# Substitutions in a minibinder against a putative NAD(P)H nitroreductase

Target, a putative NAD(P)H nitroreductase: MPSPIIDFLLTRNSAPIPELRAPAPSDSEIETMLRAATRVPDHGRLEPWRFILYRGDARIEIGNKLAELAERREGPLPEGRRNQELARFSRAPLVIGVVSSPKENPKIPQWEMFLSGGMAAMNLMTAANALGYGTNMITNWYSDVEEGRALLGLAPHERVVGFIHIGSYEGTAPERPRPDVAKLHSDYTGPWEG

Starting binder: MSYKNYFAETDDGKEFIKKAKDMSAKEILEKIKEMKPKIYAAGGDADDLFDLLMAVGKELSDEKAKEAIKEAEKSGSLTLAFAAQGLLSK

The predicted pose of the binder on its target:
């Protein structure tokens, strides 16, 4: 019989962010999700990630700061665009920023630390889904801008892995085309001939 | 760096933008409904639909944009109601 975990992995989808509603995960559920998120490969056990919770009124304050930053960069925003910036972090009841927080290490390259952050993000979403919540991880322009990262609470050396939007979700998440696995593997036949 | 409006550059997105000024509010809503699953299937999300609709909204009068938003709100879809706000792009 197929395992429940395999069935889940073969059927999970992102929930549409505007359809994520209260209630958000409880504090104990968030702790469970973060314990799952941190149970991932981590070369050298460096713990090169951290998690920022965006909830309550902080989500509104972030929207104000994003709109102001966009206006400083681009000039006055159209009404729709300004409203989009205001809503980015408040349209779901909880957002968790997965932050790559690399350590200096003479033997372990920082790109491995960033990969560990990606594994943590995937486990976080999986745990939230297993607890009955919808999830959707995105980034946008504010992730690629130093001042955007700073206003979101990242240090200069840190990078965004993703912002996981989390909430109660009662719909069926839309299906997406999935990769043709047959085109994505081969047997090893020797060194690259390039 | 700003993100590009990827779906405004697709064939379907360009067609929608080109034709928008000649559509009624109800026709605009039906086109939004048509675009949503295409965007999601291509790996997009509600922000991508919103961003496409900002480009569409530049082709509309304010009155038409507000009419189309009211039609999207009547649909009962939170995603359509959210994304249609992008039509306020002037």
């Amino acid at each position: 019989m197929p395992s429940p975990i395999i069935d889940f992995l073969l059927t999970r989808n992102s929930a549409p962010i505007p359809e994520l509603r209260a209630p958000a995960p409880s504090d104990s559920e968030i702790e469970t999700m973060l314990r799952a998120a941190t149970r991932v490969p981590d070369h050298g056990r460096l713990e090169p990630w951290r998690f920022i919770l965006y909830r309550g009124d902080a989500r509104i304050e972030i929207g104000n700061k994003l709109a102001e930053l966009a206006e400083r960069r681009e000039g006055p925003l159209p009404e729709g665009r300004r409203n989009q910036e205001l809503a980015r972090f408040s349209r779901a009841p909880l957002v968790i920023g997965v932050v790559s927080s690399p350590k200096e290490n003479p033997k372990i390259p920082q790109w491995e630390m960033f990969l560990s952050g990606g594994m943590a993000a995937m486990n976080l979403m999986t745990a939230a889904n297993a607890l009955g919540y919808g999830t959707n991880m995105i980034t946008n322009w504010y992730s690629d801008v130093e001042e955007g990262r700073a206003l979101l609470g990242l240090a200069p050396h840190e990078r965004v892995v993703g912002f996981i939007h989390i909430g109660s979700y009662e719909g069926t998440a839309p299906e997406r085309p999935r990769p043709d696995v047959a085109k994505l593997h081969s047997d090893y036949t020797g060194p690259w001939e390039g | 760096m700003s993100y590009k409006n990827y779906f405004a550059e697709t064939d379907d997105g360009k067609e929608f933008i080109k034709k928008a000024k000649d559509m009624s509010a109800k026709e605009i809503l039906e086109k939004i409904k048509e675009m949503k699953p295409k965007i999601y299937a291509a790996g997009g999300d509600a922000d991508d639909l919103f961003d496409l609709l900002m480009a569409v909204g530049k082709e509309l009068s304010d009155e038409k944009a507000k009419e189309a938003i009211k039609e999207a709100e009547k649909s009962g879809s939170l995603t359509l109601a959210f994304a249609a706000q992008g039509l306020l792009s002037k």

All structures and binding effects described here came from computation, not measurement.

## Phe50Asn/Phe82His

The first variant replaced two binder phenylalanines: Phe50 in helix 3, which rested on target Gly80 and Gln84, and Phe82 in helix 5, which lay against target Pro18 and Arg91. It was far inferior by the score, so the starting sequence remained the working design. No reliable binding mode emerged. Smaller, polar side chains probably sacrificed useful packing, though neither substitution could be blamed individually.

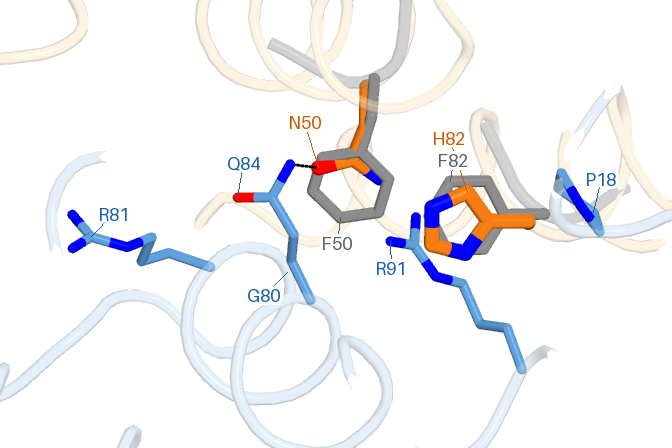
Phe50Asn/Phe82His, with old side chains in gray, new ones in orange, and target Pro18, Gly80, Gln84 and Arg91 in blue. Here and below, any dashes link polar atoms that lie close in one sampled model; some don't hold up in repeat predictions, and the text doesn't count them.

## Phe82Tyr

This substitution added a hydroxyl to the binder ring facing target Pro18 and Arg91. The variant outperformed the start in silico and became the working design. Tyr82 preserved the packing and hydrogen-bonded to Arg91, suggesting that the site suited an aromatic ring with a polar tip.

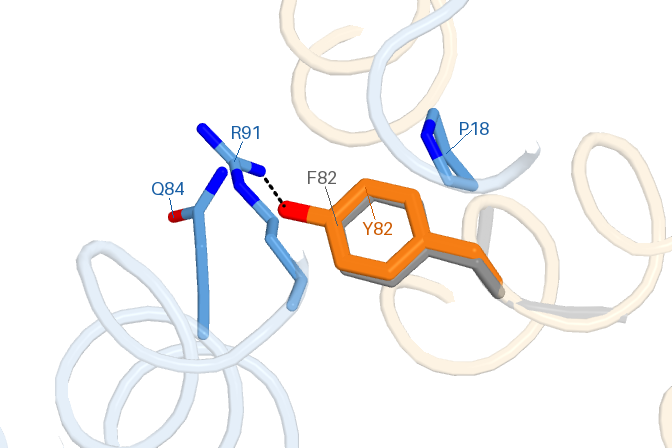
Phe82Tyr beside target Pro18, Gln84 and Arg91.

## Tyr6Lys/Ala46Glu

Binder Tyr6, in a loop, had no consistent contact with the target, while Ala46 in helix 3 touched target Pro18. The pair was predicted to be helpful, and both substitutions were carried forward.

Lys6 also lacked a lasting contact, but Glu46 lay against target Pro16 and Pro18 and hydrogen-bonded to the Ile17 backbone. Elsewhere, binder Thr79 gained a backbone hydrogen bond to target Glu19, and binder Tyr82 bonded to target Gln84. Binder Asp47 lost its bond to Gln84 and its salt bridge with target Arg88. Glu46 looked the likelier contributor, although this variant did not isolate it.

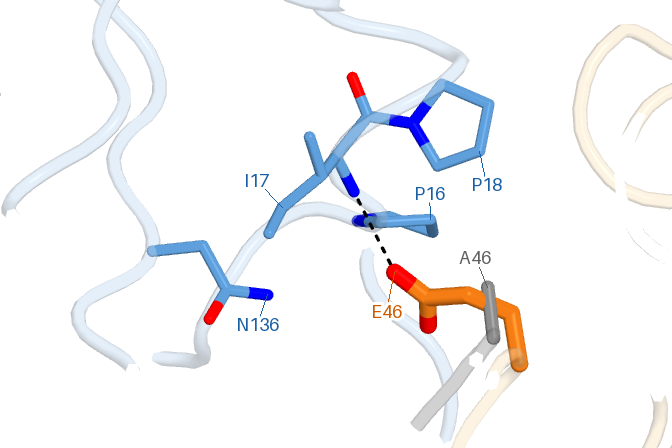
Ala46Glu with target Pro16, Ile17, Pro18 and Asn136.

## Asp45Glu/Glu46Tyr

Binder loop residue Asp45 only grazed target Arg176, whereas binder Glu46 engaged target Pro16, Ile17 and Pro18. Changing both produced a variant that underperformed badly in silico and was dropped. It could not be placed on the target with confidence. A bulky tyrosine may have fitted poorly where the carboxylate met the backbone, but Asp45Glu could also have contributed.

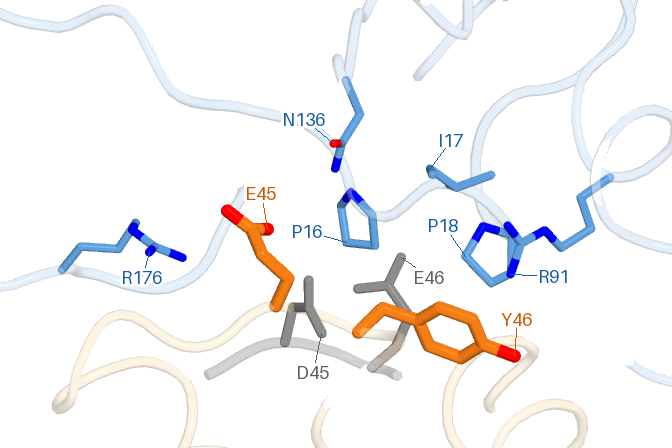
Asp45Glu/Glu46Tyr near target Pro16, Ile17, Pro18 and Arg176.

## Leu78Lys/Tyr82Phe

In binder helix 5, Leu78 touched target Pro18, Glu19 and Arg21, with a backbone hydrogen bond to Glu19. Binder Tyr82 lay on target Pro18 and Arg91 and bonded to Gln84 and Arg91. The variant was about level by the score and was not adopted. Lys78 retained the Pro18 contact and backbone bond, while Phe82 kept its packing but made no hydrogen bonds. Either both substitutions mattered little or their effects canceled.

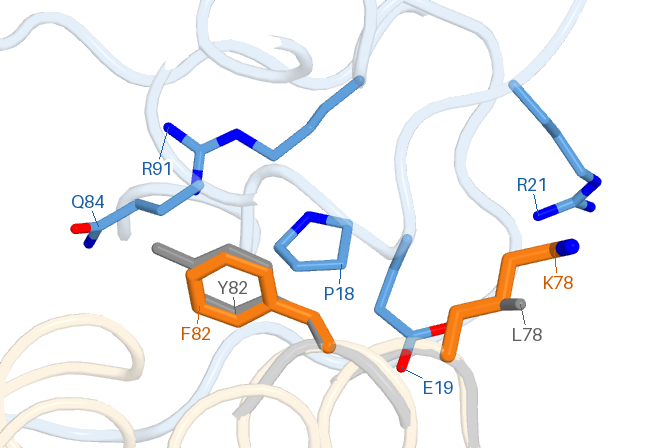
Leu78Lys/Tyr82Phe with target Pro18, Glu19, Arg21, Gln84 and Arg91.

## Glu46Lys/Leu88Ile

Binder Glu46 lay against target Pro16 and Pro18 and bonded to the Ile17 backbone. Binder Leu88, in a loop, rested on target Glu79 and shared a backbone hydrogen bond with Gly80. Replacing both left a variant far inferior to the working design by the score. Its position on the target was uncertain. Lysine cannot accept a hydrogen bond as glutamate does, and isoleucine's branching might have strained the loop, so either could have been responsible.

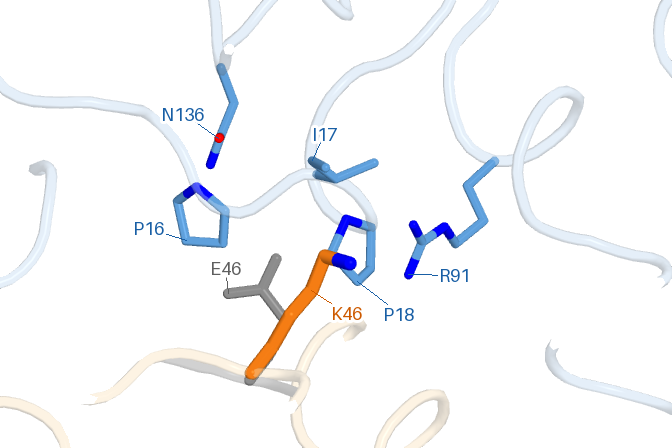
Glu46Lys laid onto the earlier design's pose, near target Pro16, Ile17, Pro18 and Arg91.

## Tyr82Glu

Here glutamate replaced the binder tyrosine that engaged target Pro18, Gln84 and Arg91. It was predicted to be very harmful. Glu82 still touched Pro18 and Arg91, but lost the hydrogen bonds and formed no salt bridge. Binder Glu46 also lost its hold on target Ile17 and Pro18, and binder Asp47 its salt bridge with Arg91. A negative charge near the arginine was apparently no substitute for a well-placed ring and hydroxyl.

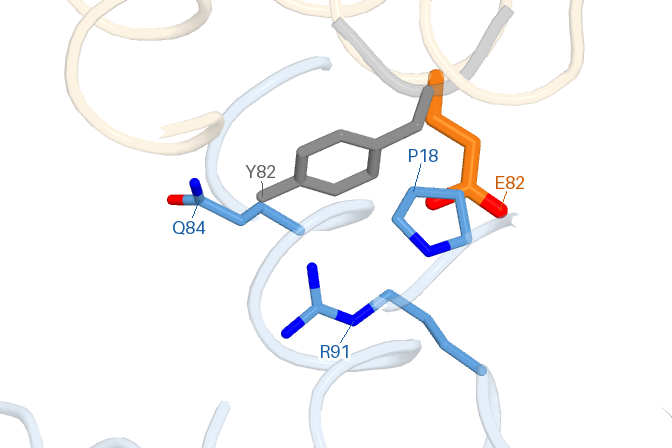
Tyr82Glu beside target Pro18, Gln84 and Arg91.

## Phe50Thr

Threonine took the place of the binder ring that covered target Gly80 and Gln84. This variant underperformed the working design in silico. Thr50 only brushed Gln84, and binder Tyr82 lost its hydrogen bond to that residue. New contacts from binder Asp51 and Met54 to the same target helix did not make up the difference. Glycine leaves the backbone exposed, and a broad ring probably covered that surface better than a short side chain could.

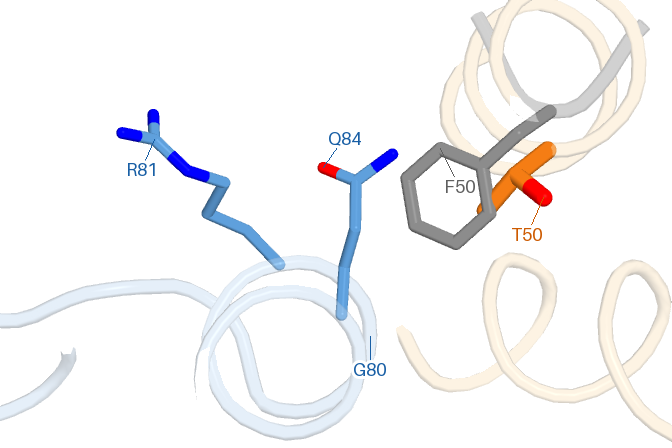
Phe50Thr facing target Gly80, Arg81 and Gln84.

## Leu78Val

This substitution shortened binder Leu78, which touched target Pro18, Glu19 and Arg21. The result was inferior by the score. Val78 still met Pro18 and Glu19 but no longer reached Arg21, and the backbones of binder residues 78 and 79 both lost their hydrogen bonds to Glu19. Valine branches close to the main chain and may have disturbed the helix geometry behind those bonds.

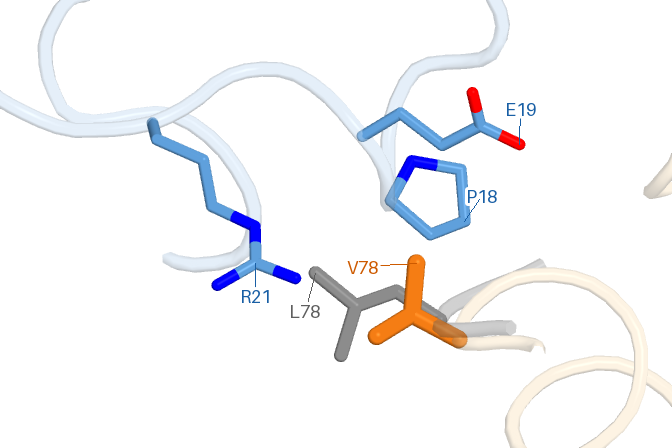
Leu78Val with target Pro18, Glu19 and Arg21.

## Tyr82Phe

This time the only change was removal of the binder hydroxyl that bonded to target Gln84 and Arg91. The substitution was predicted to be harmful, and tyrosine stayed. Phe82 kept the packing against Pro18 and Arg91 but neither hydrogen bond, supporting the idea that the hydroxyl contributed something beyond the ring.

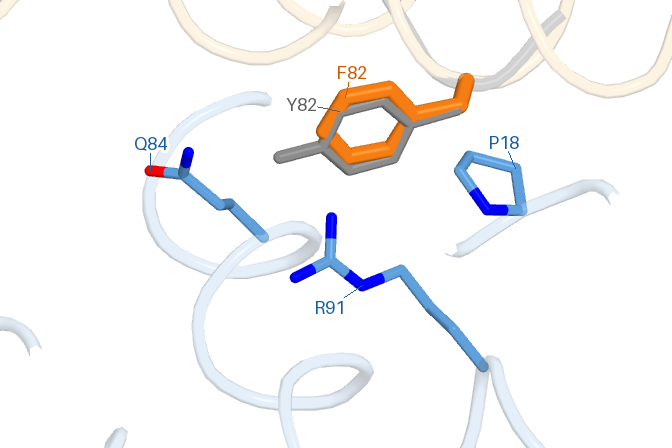
Tyr82Phe next to target Pro18, Gln84 and Arg91.

## Leu78Lys

Lysine was now tried alone in place of the binder leucine that contacted target Pro18, Glu19 and Arg21. The variant was superior by the score and became the working design.

Lys78 kept the Pro18 contact and the backbone bond to Glu19 but added nothing new, so the contacts did not explain the gain. A positive charge near Glu19 might have offered some longer-range attraction. The level result for Leu78Lys/Tyr82Phe now looked like a gain and a loss canceling.

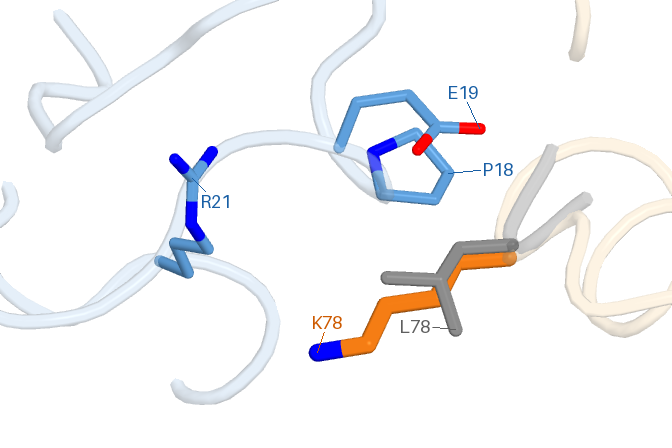
Leu78Lys near target Pro18, Glu19 and Arg21.

## Lys90Met

The binder's C-terminal Lys90 made only glancing contact with target Pro78. With methionine there, the variant underperformed in silico. Met90 had an equally faint contact with target Glu79. Losing a positive charge near that glutamate may have mattered, but the contacts offered no clear explanation.

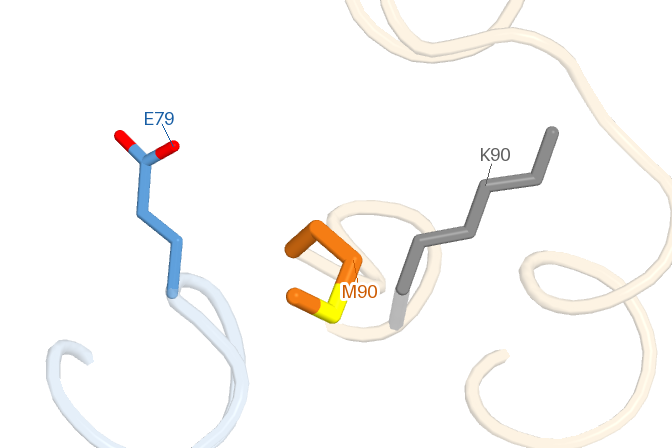
Lys90Met beside target Glu79.

## Gly43Phe/Leu88Arg

Two binder loop residues changed: Gly43, whose backbone bonded to target Arg176, and Leu88, which engaged target Glu79 and Gly80. Together the substitutions were predicted to be very harmful.

Both positions kept their backbone bonds, and Arg88 even formed a salt bridge with Glu79. However, binder Gly44 lost its bond to Arg176, and binder Tyr82 lost contact with target Gln84. The loop may have needed glycine's conformational freedom, or arginine may have suited position 88 poorly. Added salt bridges, including one from binder Asp47 to target Arg88, did not compensate.

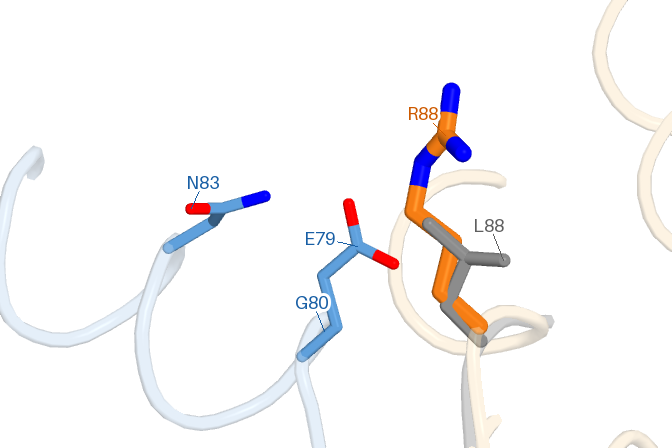
Leu88Arg with target Glu79, Gly80 and Asn83.

## Asp45Ser

Serine replaced binder Asp45, which sat at the fringe of target Arg176. The change was predicted to be harmless, but it brought no clear gain and was not kept. Ser45 grazed Arg176 in the same way, while binder Tyr82 lost its packing against target Gln84. The charge at position 45 seemed dispensable.

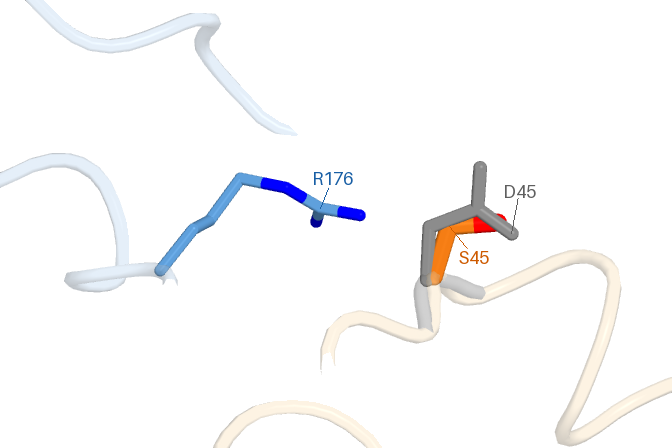
Asp45Ser near target Arg176.

## Ala42Phe

In binder helix 2, Ala42 scarcely reached target Pro177. The phenylalanine variant was inferior by the score. Phe42 made no more contact than alanine had, leaving the cause unclear, though a large hydrophobic ring without a partner could have been a liability.

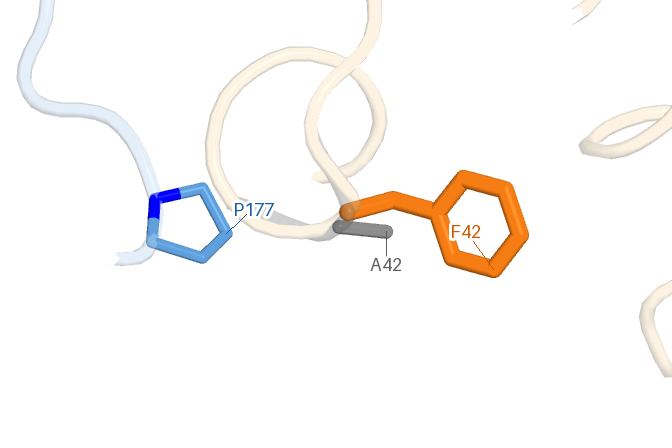
Ala42Phe beside target Pro177.

## Glu46Ala

This substitution restored the original alanine where binder Glu46 engaged target Pro16, Pro18 and the Ile17 backbone. It underperformed by a wide margin in silico. Ala46 touched only Pro18, and binder Tyr82 lost its packing against target Gln84. Because binder Lys6 stayed in place, this variant isolated the value of Glu46, which probably came from its reach and its ability to accept a hydrogen bond from the backbone.

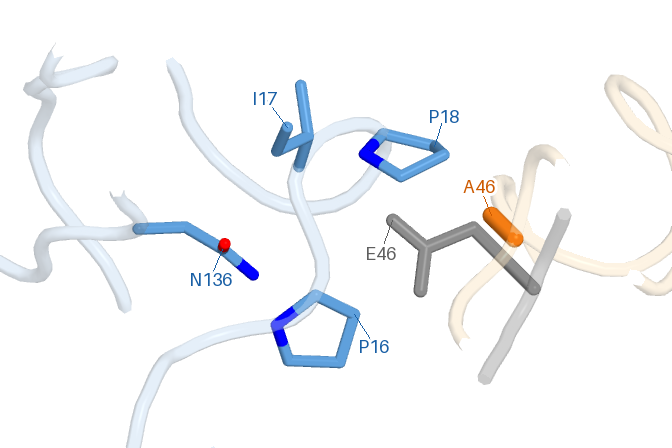
Glu46Ala with target Pro16, Ile17, Pro18 and Asn136.

## Leu88Phe

An aromatic ring replaced binder Leu88, which rested on target Glu79 and bonded backbone to backbone with Gly80. This was predicted to be harmful. Phe88 preserved both interactions, so the contacts gave no reason for the loss. Leucine's shape may simply have fitted better.

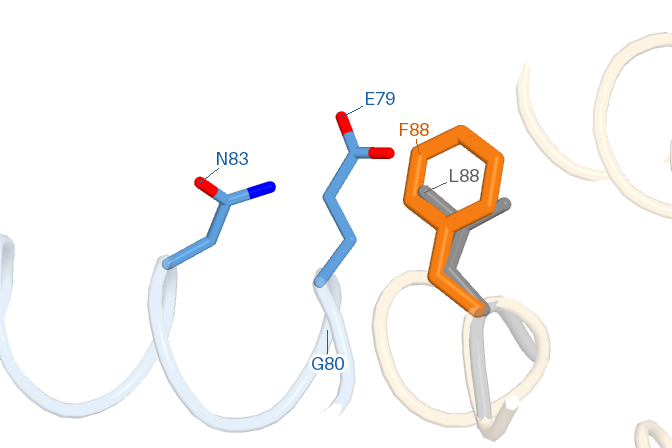
Leu88Phe near target Glu79, Gly80 and Asn83.

## Asp47Val/Lys78Arg

In the working design, binder Asp47 in helix 3 only lightly touched target Gln84 and Arg91, while binder Lys78 met target Pro18 and bonded through its backbone to Glu19. The double variant was far inferior by the score. No dependable model of its complex emerged. Removing a negative charge near Arg91 or adding a bulkier cation at position 78 might have been at fault, but the two could not be separated.

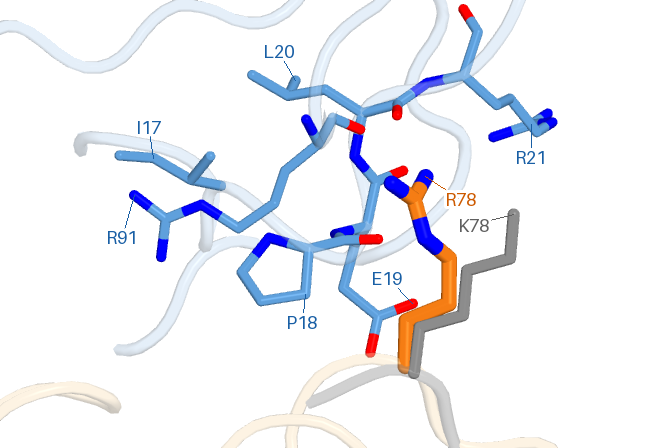
Lys78Arg laid onto the earlier design's pose, near target Pro18, Glu19, Arg21 and Arg91.

## The final design and what the predictions favor

The best design carried Tyr6Lys/Ala46Glu/Leu78Lys/Phe82Tyr. It far outperformed the start in silico, and its interface was predicted with confidence.

Final binder: MSYKNKFAETDDGKEFIKKAKDMSAKEILEKIKEMKPKIYAAGGDEDDLFDLLMAVGKELSDEKAKEAIKEAEKSGSKTLAYAAQGLLSK

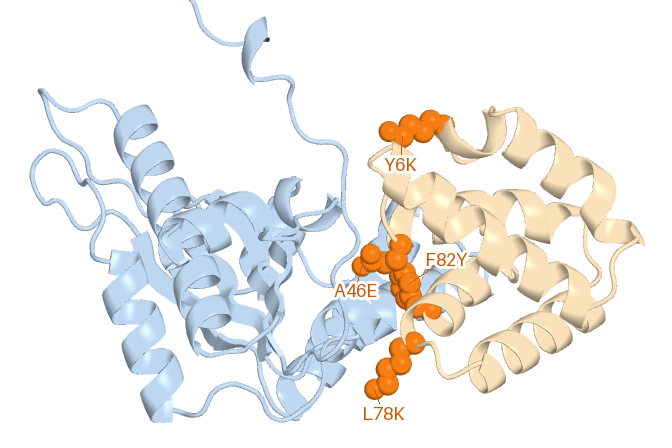
The final complex, with the target in pale blue, the binder in pale orange, and side chains that differ from the start as orange spheres.

The predictions favored a binder that gripped the target from Pro16 to Glu19 and along the helix bearing Gly80, Gln84 and Arg91. On the binder, that meant glutamate at 46 to bond to the target Ile17 backbone, phenylalanine at 50 to cover Gly80 and Gln84, and tyrosine at 82 to combine packing with hydrogen bonds. Lysine was preferred at 78 and leucine at 88, for less obvious reasons. Further support came from binder Thr79 at target Glu19, binder Gln85 at target Asn83, binder Tyr40 at target Pro174, and the binder Gly43 and Gly44 backbones at target Arg176.

The predictions disfavored shrinking binder residues 46 or 50, removing the ring or hydroxyl at 82, and placing valine at 78 or phenylalanine at 88. They also argued against larger hydrophobic groups at the peripheral positions 42 and 90, where those side chains found almost nothing to pack against.